Engineer: The target is the 16S rRNA (guanine(966)-N(2))-methyltransferase RsmD from Spirochaetota, or possibly one domain of it.

Target sequence: MRITGGALRGRTVECPPGVIRPAMDRMRESLFAILGDLEGKSFLDLFSGSGICALEAASRGADPVYLVEKDQGKVKTIFKNVSIAPKRIECKFMSVELFLKRSKQQFDIIYLDPPFPYKFHAGLIEMTGDLSVLKPGGLAIMHRPSEREMPEIIGNLERIDQRVYGRSIVDFYRKKEIESPEMINPCDN

Starting design, a 94-residue minibinder: DDDDDDDEEEIRATAMELLDMFLEMVDENFPPDPDYVLEYLLRVTPDEVDIAVARVDPDDDDGDVDIDNFGDNPYIRIRYDPDTGRLDVRLRIN

Here is the predicted structure of the unmutated complex.
């Protein structure tokens, strides 16, 4: 796998066994091209796998950058990969759901890449939007298989963009801003 | 600069050696226990290698576990500063 832009562009990182590299490289390049310059943005990489998405964000100026991966067998690979980062990357090896509930850090952008057998995409992204871990106006971005339908609106999130890469779909959800001091139920008419 | 690649490679090699030593310490001090999980905390920059683990009760979610605050949890931490050569190893095992 290669970093596709920013300060680390062209650097190679280790790929975990069984990962389909060409399709994922194209999708990742497109994703980060859409996101652009991440200077001043906080970024969270959930179900990180290899740390490559955290590295892409850090390469483009994101700070802080966190990654979460529950598989402790990946500690050595992830550590080796993130060691090239120009800024620190906080690596948490724990359950994603537990991290989201416990995090005191807030994020502008949260990327969710659950493994293919994962079944609870809608519940996970709803939790992400409901918790303070995602800033108002922030983006929750979910990679899902094409077979998994996802709603346009769920909880505090609205899907504002969708990109298709073969069997892979990437949904972009925006979290509602903090509402104006205006009344929640104004009288229409 | 051209020399930055050689320095970076040496730092990464040292970091990988420290990770191997760290994982041996984890295996010796935190054997598998069904009541606990291990939470690894890694902070990596060009200027610092910082590797830690805490043993936490997964049902106790009111602890504040991060690389700068382990609370009352047992932990192991290795910090290395490539510029000074300082190595700091800390552990608290109950």
């Amino acid at each position: 796998m290669r970093i596709t832009g920013g300060a680390l562009r062209g650097r190679t990182v280790e790929c975990p066994p069984g990962v389909i590299r060409p399709a994922m490289d194209r999708m990742r390049e497109s994703l980060f091209a859409i996101l652009g310059d991440l200077e001043g943005k906080s970024f969270l990489d959930l179900f990180s796998g290899s740390g490559i998405c955290a590295l892409e964000a850090a390469s483009r100026g994101a700070d802080p950058v966190y990654l979460v991966e529950k598989d402790q067998g990946k500690v050595k690979t992830i550590f080796k990969n993130v060691s090239i980062a120009p800024k620190r990357i906080e690596c948490k090896f724990m359950s994603v759901e537990l991290f989201l509930k416990r995090s005191k850090q807030q994020f502008d952008i949260i990327y969710l890449d659950p493994p293919f057998p994962y079944k609870f995409h809608a519940g996970l992204i709803e939790m992400t939007g409901d918790l303070s871990v995602l800033k108002p106006g922030g983006l929750a971005i979910m990679h899902r298989p094409s077979e998994r339908e996802m709603p346009e609106i769920i909880g505090n999130l609205e899907r504002i963009d969708q990109r298709v890469y073969g069997r892979s779909i990437v949904d972009f959800y925006r979290k509602k801003e903090i509402e104006s001091p205006e009344m929640i139920n104004p009288c229409d008419n | 600069d051209d020399d930055d690649d050689d320095d970076e490679e040496e730092i990464r090699a040292t970091a990988m050696e420290l990770l191997d030593m760290f994982l041996e310490m984890v295996d010796e001090n935190f054997p598998p226990d069904p009541d606990y999980v291990l939470e690894y905390l890694l902070r990596v920059t060009p200027d610092e290698v910082d590797i830690a683990v805490a043993r936490v009760d997964p049902d106790d979610d009111d602890g504040d576990v991060d690389i700068d605050n382990f609370g009352d949890n047992p932990y192991i931490r290795i910090r290395y500063d490539p510029d000074t050569g300082r190595l700091d190893v800390r552990l608290r095992i109950n």

Where does it sit?

Analyst: Its first helix and first strand lie against the target's helix around F79 and strand from E90 to F93, with basic target residues such as K76, R88 and R102 nearby. All structures and binding effects here are computed, and none has been tested experimentally.

Engineer: Every edit is to the binder. Imagine the starting design with only V49D. How would affinity compare?

Analyst: Lower, by prediction, so it is dropped. V49, on the second strand, grazes the target's F79, and the variant has no reliable pose. A charge may be unwelcome beside that ring.

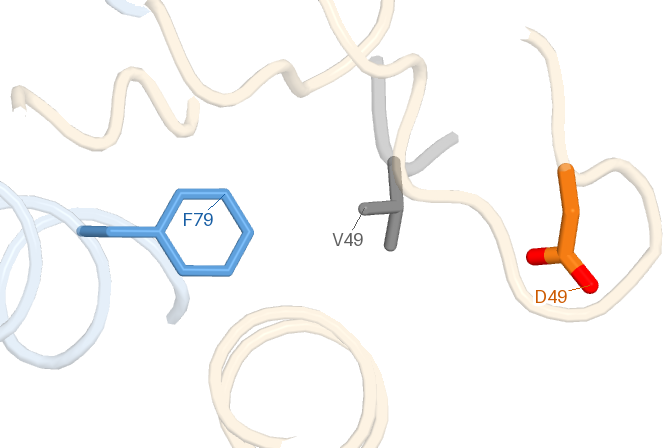
V49D near the target's F79, with the old side chain gray, the new one orange and target residues blue. Here and below, any dashes link polar atoms that lie close in one sampled model; the description keeps to bonds found in a majority of the models.

Engineer: Should D61V be avoided?

Analyst: No, it boosts predicted binding and becomes the running best. D61, in a loop, only brushes the target's R102, and valine holds no consistent contact, so the contacts don't explain the gain.

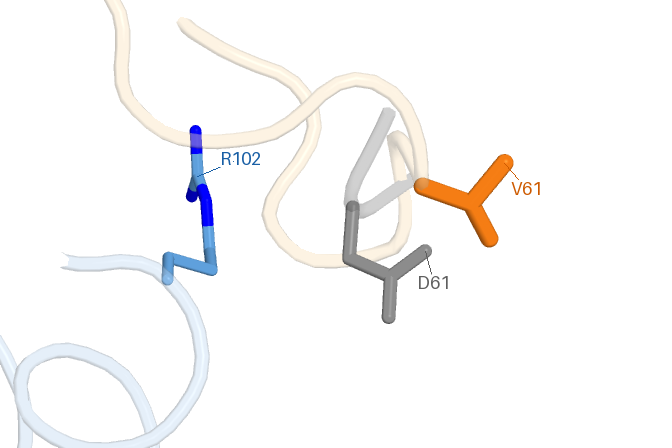
D61V with the target's R102.

Engineer: Does R43E leave binding unchanged?

Analyst: No, modeled binding goes down. R43, on the first strand, forms a salt bridge with the target's E90, despite lying near the positive R88. Glutamate pairs with R88 instead, while the binder's L42, V44 and I51 each lose some packing. We keep arginine.

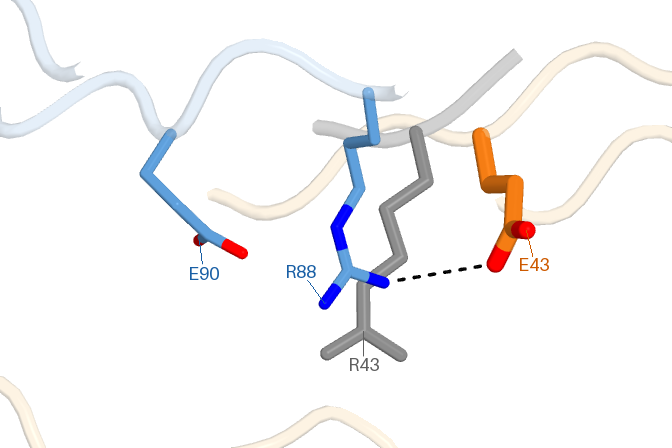
R43E with the target's R88 and E90.

Engineer: Might R43D be expected to bind more poorly?

Analyst: Yes, poorer binding is expected, so R43 stays. Aspartate also pairs with the target's R88, but the pose shifts and the binder's A15 and M16 leave F79. Both acids suggest that gaining R88 doesn't repay losing E90 and nearby packing.

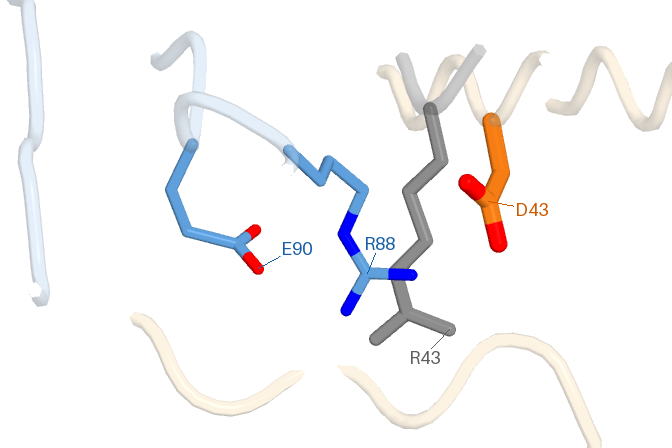
R43D with the target's R88 and E90.

Engineer: V44M: keep or toss?

Analyst: Toss; predicted binding worsens sharply. V44, on the first strand, rests against the target's F79 and S83. With methionine no convincing pose emerges, perhaps because the longer side chain doesn't fit.

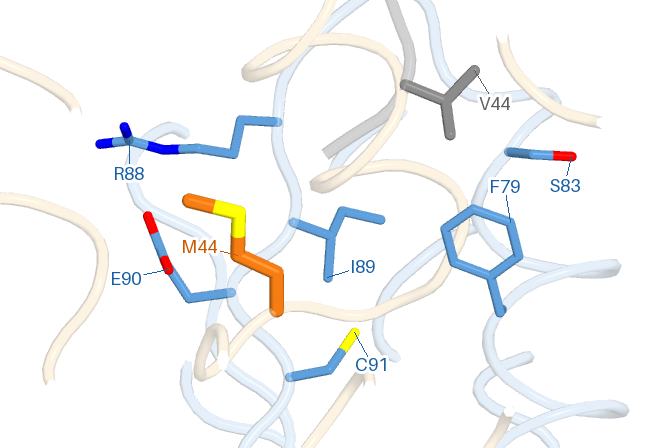
V44M with the target's F79, S83 and R88 through C91.

Engineer: Imagine the running best with A15K+Y40H+I51L. How would affinity compare?

Analyst: Far lower in the model, with no dependable pose, so all three go. A15 on the first helix and I51 on the second strand touch the target's F79, while Y40 on the first strand covers Q72, V75 and F93. Lysine might crowd F79, but no single edit can be blamed.

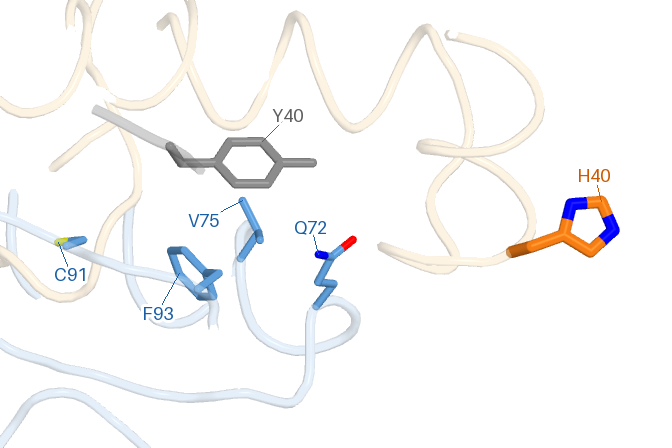
Y40H with the target's Q72, V75, C91 and F93.

Engineer: Should R12W+R43W+V44A be avoided?

Analyst: Yes, predicted binding drops steeply and the pose is uncertain. Replacing R12, on the first helix, removes a positive charge near the target's R11. But R43W gives up the E90 bridge, and V44A offers less to F79 and S83. Their effects can't be separated.

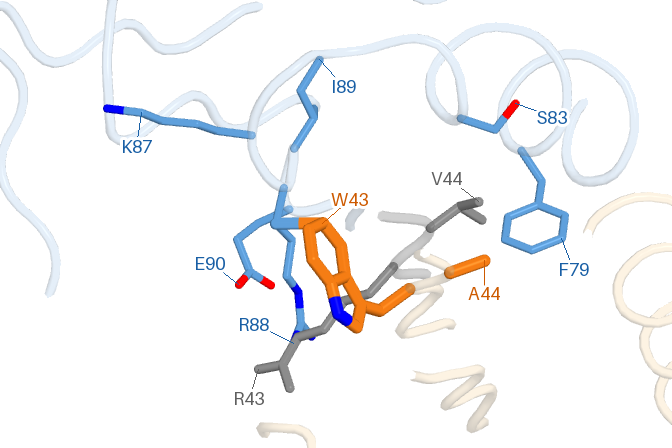
R43W+V44A with the target's F79, S83, R88 and E90.

Engineer: Does P58V leave binding unchanged?

Analyst: No, computed binding falls, so proline stays. This loop residue skims the target's L98, whereas valine makes no lasting contact. Proline's rigidity may help shape the loop, though the contacts say little.

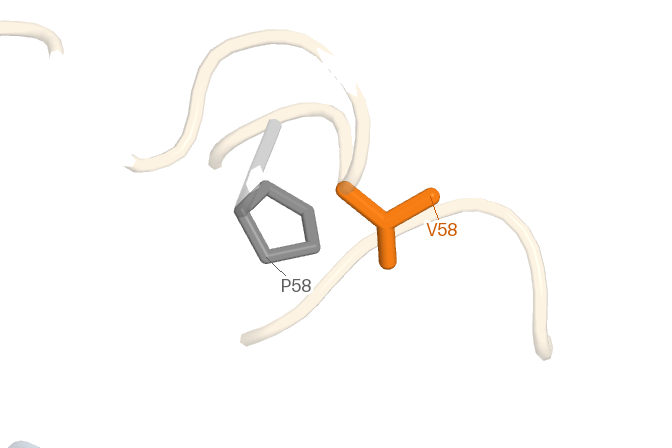
P58V, with no target residue close enough to be drawn.

Engineer: Might L23F bind more poorly?

Analyst: Yes, much poorer binding is expected, and we discard it. L23, on the first helix, lightly touches the target's K76. The variant finds no reliable pose, possibly for lack of room for a ring.

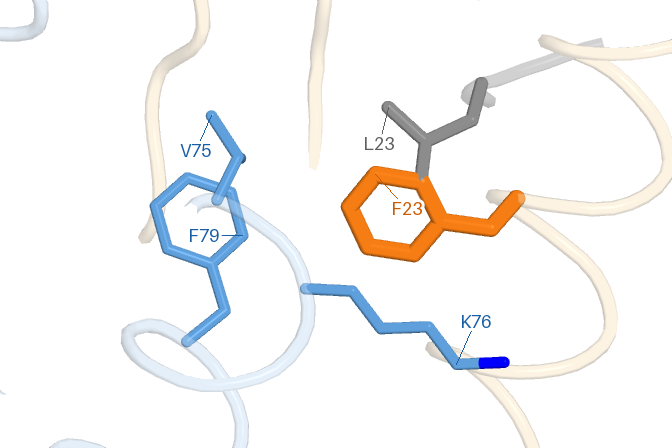
L23F with the target's V75, K76 and F79.

Engineer: E39G: keep or toss?

Analyst: Toss; modeled binding worsens. In the running best, this first-strand glutamate forms a salt bridge with the target's K92. Glycine loses that and may loosen the strand. The pose shifts, adding loop contacts but pulling the binder's A15 and M16 off F79.

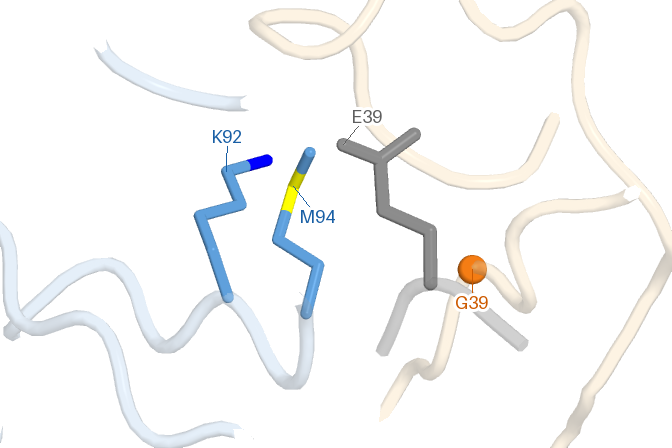
E39G with the target's K92 and M94.

Engineer: Imagine only R12L changed. How would affinity compare?

Analyst: Predicted affinity is comparable, and the running best stands. Leucine removes the like charge near the target's R11 and just reaches S83, so that repulsion seems to matter little.

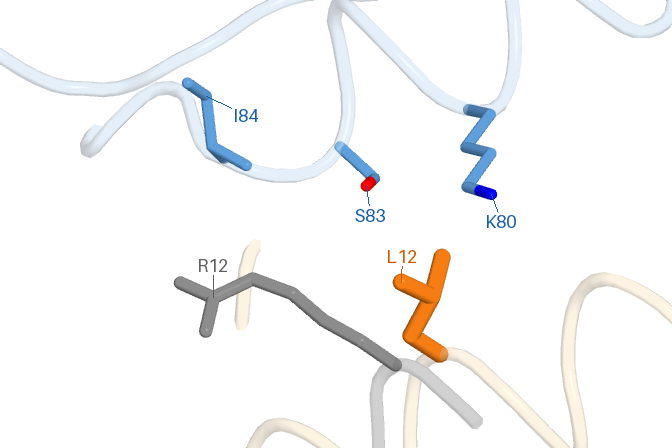
R12L with the target's K80, S83 and I84.

Engineer: Should V44I+P46L+D57W be avoided?

Analyst: Yes, computed binding drops heavily, with no credible pose. V44I adds bulk against the target's F79 and S83. In the loops, P46 grazes the target's P86 and D57 has no regular partner. Crowding at 44 would fit the V44M result, but isn't isolated here.

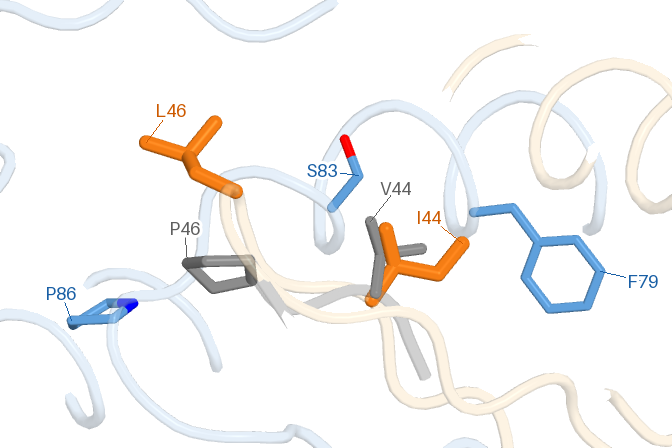
V44I+P46L with the target's F79, S83 and P86.

Engineer: Does Y40Q leave binding unchanged?

Analyst: No, predicted binding goes far down, so it is dropped. Tyrosine lies against the target's Q72, V75 and F93, and the glutamine variant can't be placed reliably. Glutamine apparently offers nothing to replace that packing.

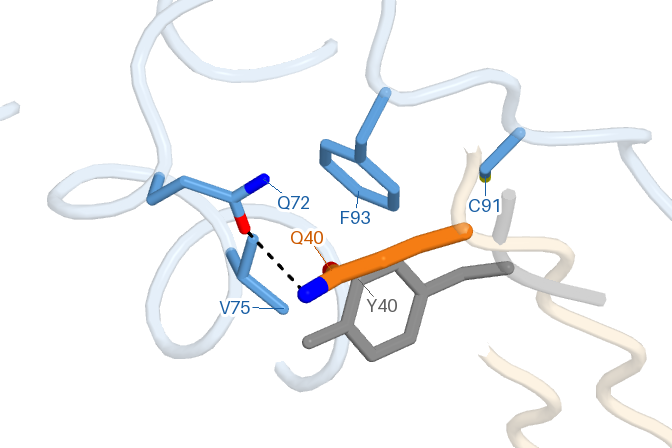
Y40Q with the target's Q72, V75, C91 and F93.

Engineer: Might D5E+L41H+V44T bind more poorly?

Analyst: No, it is expected to bind far better and becomes the running best. On the first strand, L41 only grazes the target's C91, while histidine packs against K92 and hydrogen-bonds to it. Threonine, shaped like valine, keeps F79 and S83 and adds V82. Helix position 5 has no steady contact either way. The strand edits are plausible contributors, but neither is tested alone.

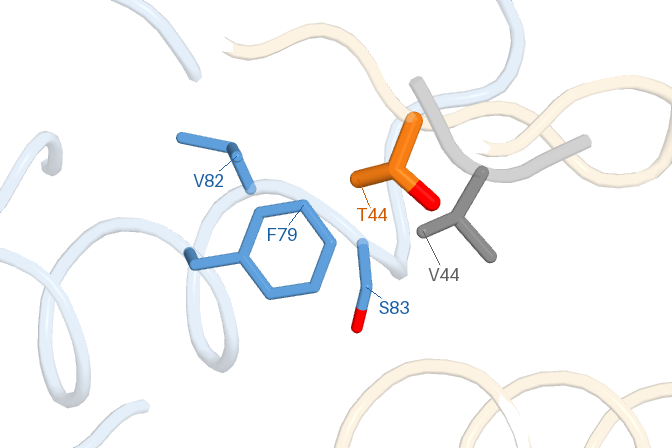
V44T with the target's F79, V82 and S83.

Engineer: L42I: keep or toss?

Analyst: Either, since predicted binding is about the same; leucine carries forward. Isoleucine retains this strand position's backbone hydrogen bond to the target's C91 and its packing with F79 and F93, but no longer packs against V75 or C91. The retained contacts may be the ones that count.

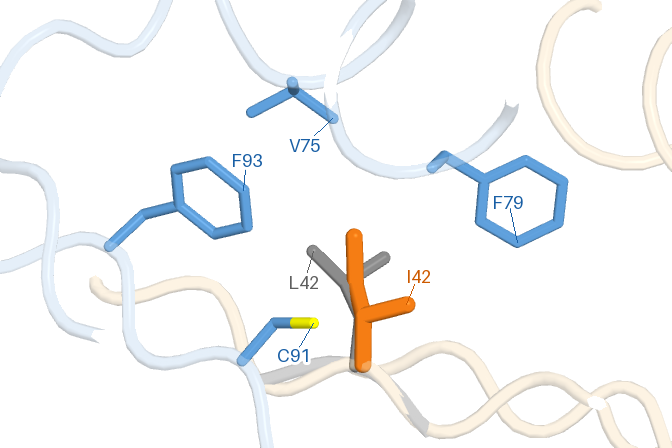
L42I with the target's V75, F79, C91 and F93.

Engineer: Imagine the running best with E39Q+I51M+D64A. How would affinity compare?

Analyst: Lower, by prediction, so none is kept. Two salt bridges go: E39's, now with the target's R102, and loop residue D64's with K104. Methionine still touches F79, and the binder's D62 picks up R102. Losing acids beside this basic patch may hurt, though the edits aren't separable.

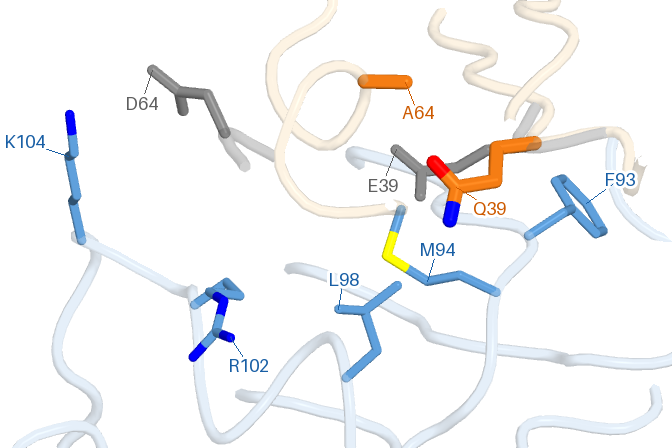
E39Q+D64A with the target's F93, M94, L98, R102 and K104.

Engineer: Should E10R+G63V+V65P be avoided?

Analyst: Not necessarily; it is neutral in the model, and isn't adopted. Helix position 10 still lacks steady contact, and loop position 63 still grazes the target's R102. Proline at 65 gains a backbone hydrogen bond to K92 and packs against M94, F99, R102 and S103. Losses elsewhere, including the binder's D64 bridge to K104, may offset that.

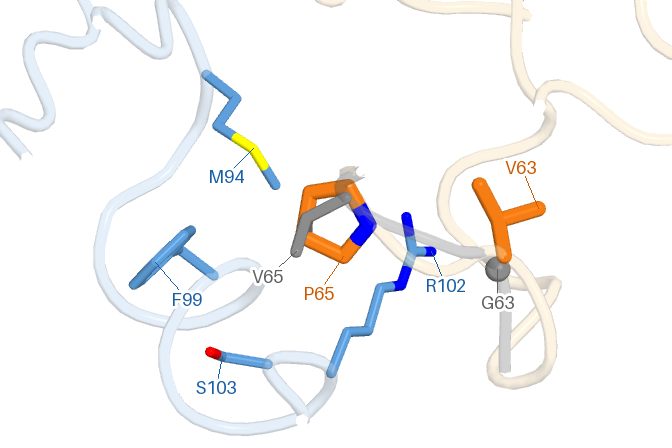
V65P+G63V with the target's M94, F99, R102 and S103.

Engineer: Does Y40K leave binding unchanged?

Analyst: No, predicted binding goes up, making this the running best. Lysine keeps tyrosine's packing and backbone hydrogen bond with the target's F93. It gives up V75 but hydrogen-bonds to Q72, which the binder's L38 releases. Given the Y40Q result, polarity alone seems insufficient; lysine's longer hydrocarbon stem may let it serve both F93 and Q72.

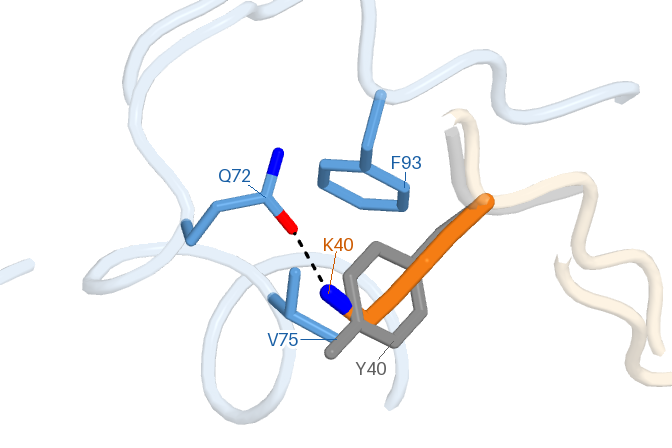
Y40K with the target's Q72, V75 and F93.

Engineer: Which design is best overall?

Analyst: The one carrying D5E+Y40K+L41H+V44T+D61V. It has a confidently modeled interface and is predicted to bind far better than the start.

Final sequence: DDDDEDDEEEIRATAMELLDMFLEMVDENFPPDPDYVLEKHLRTTPDEVDIAVARVDPDDVDGDVDIDNFGDNPYIRIRYDPDTGRLDVRLRIN

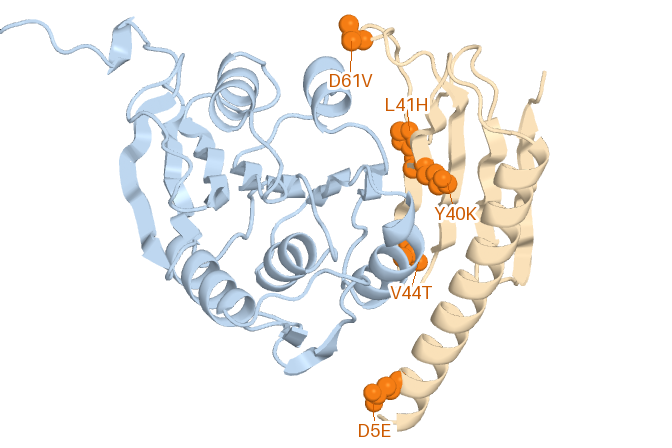
The final complex, with the target pale blue, the binder pale orange and side chains that differ from the start as orange spheres.

Engineer: So what does this target want from a binder?

Analyst: The predictions favor nonpolar cover for the target's F79, from the binder's A15, M16, L19, L42 and I51, and a strand pairing with C91 and F93 through the backbones of positions 42 and 40. Along that strand they favor an acid at 39 for K92 or R102, lysine at 40 for Q72 and F93, leucine or isoleucine at 42, and arginine at 43 for E90. Histidine at 41 and compact threonine at 44 are favored as part of a joint change. Valine at loop position 61 is preferred too, and ends up against the target's L98 and K101.

They disfavor acids at 43 or 49, methionine at 44, phenylalanine at 23, glutamine at 40, glycine at 39 and valine at 58. Although the site is rich in basic residues, adding negative charge is no general route to better predicted binding.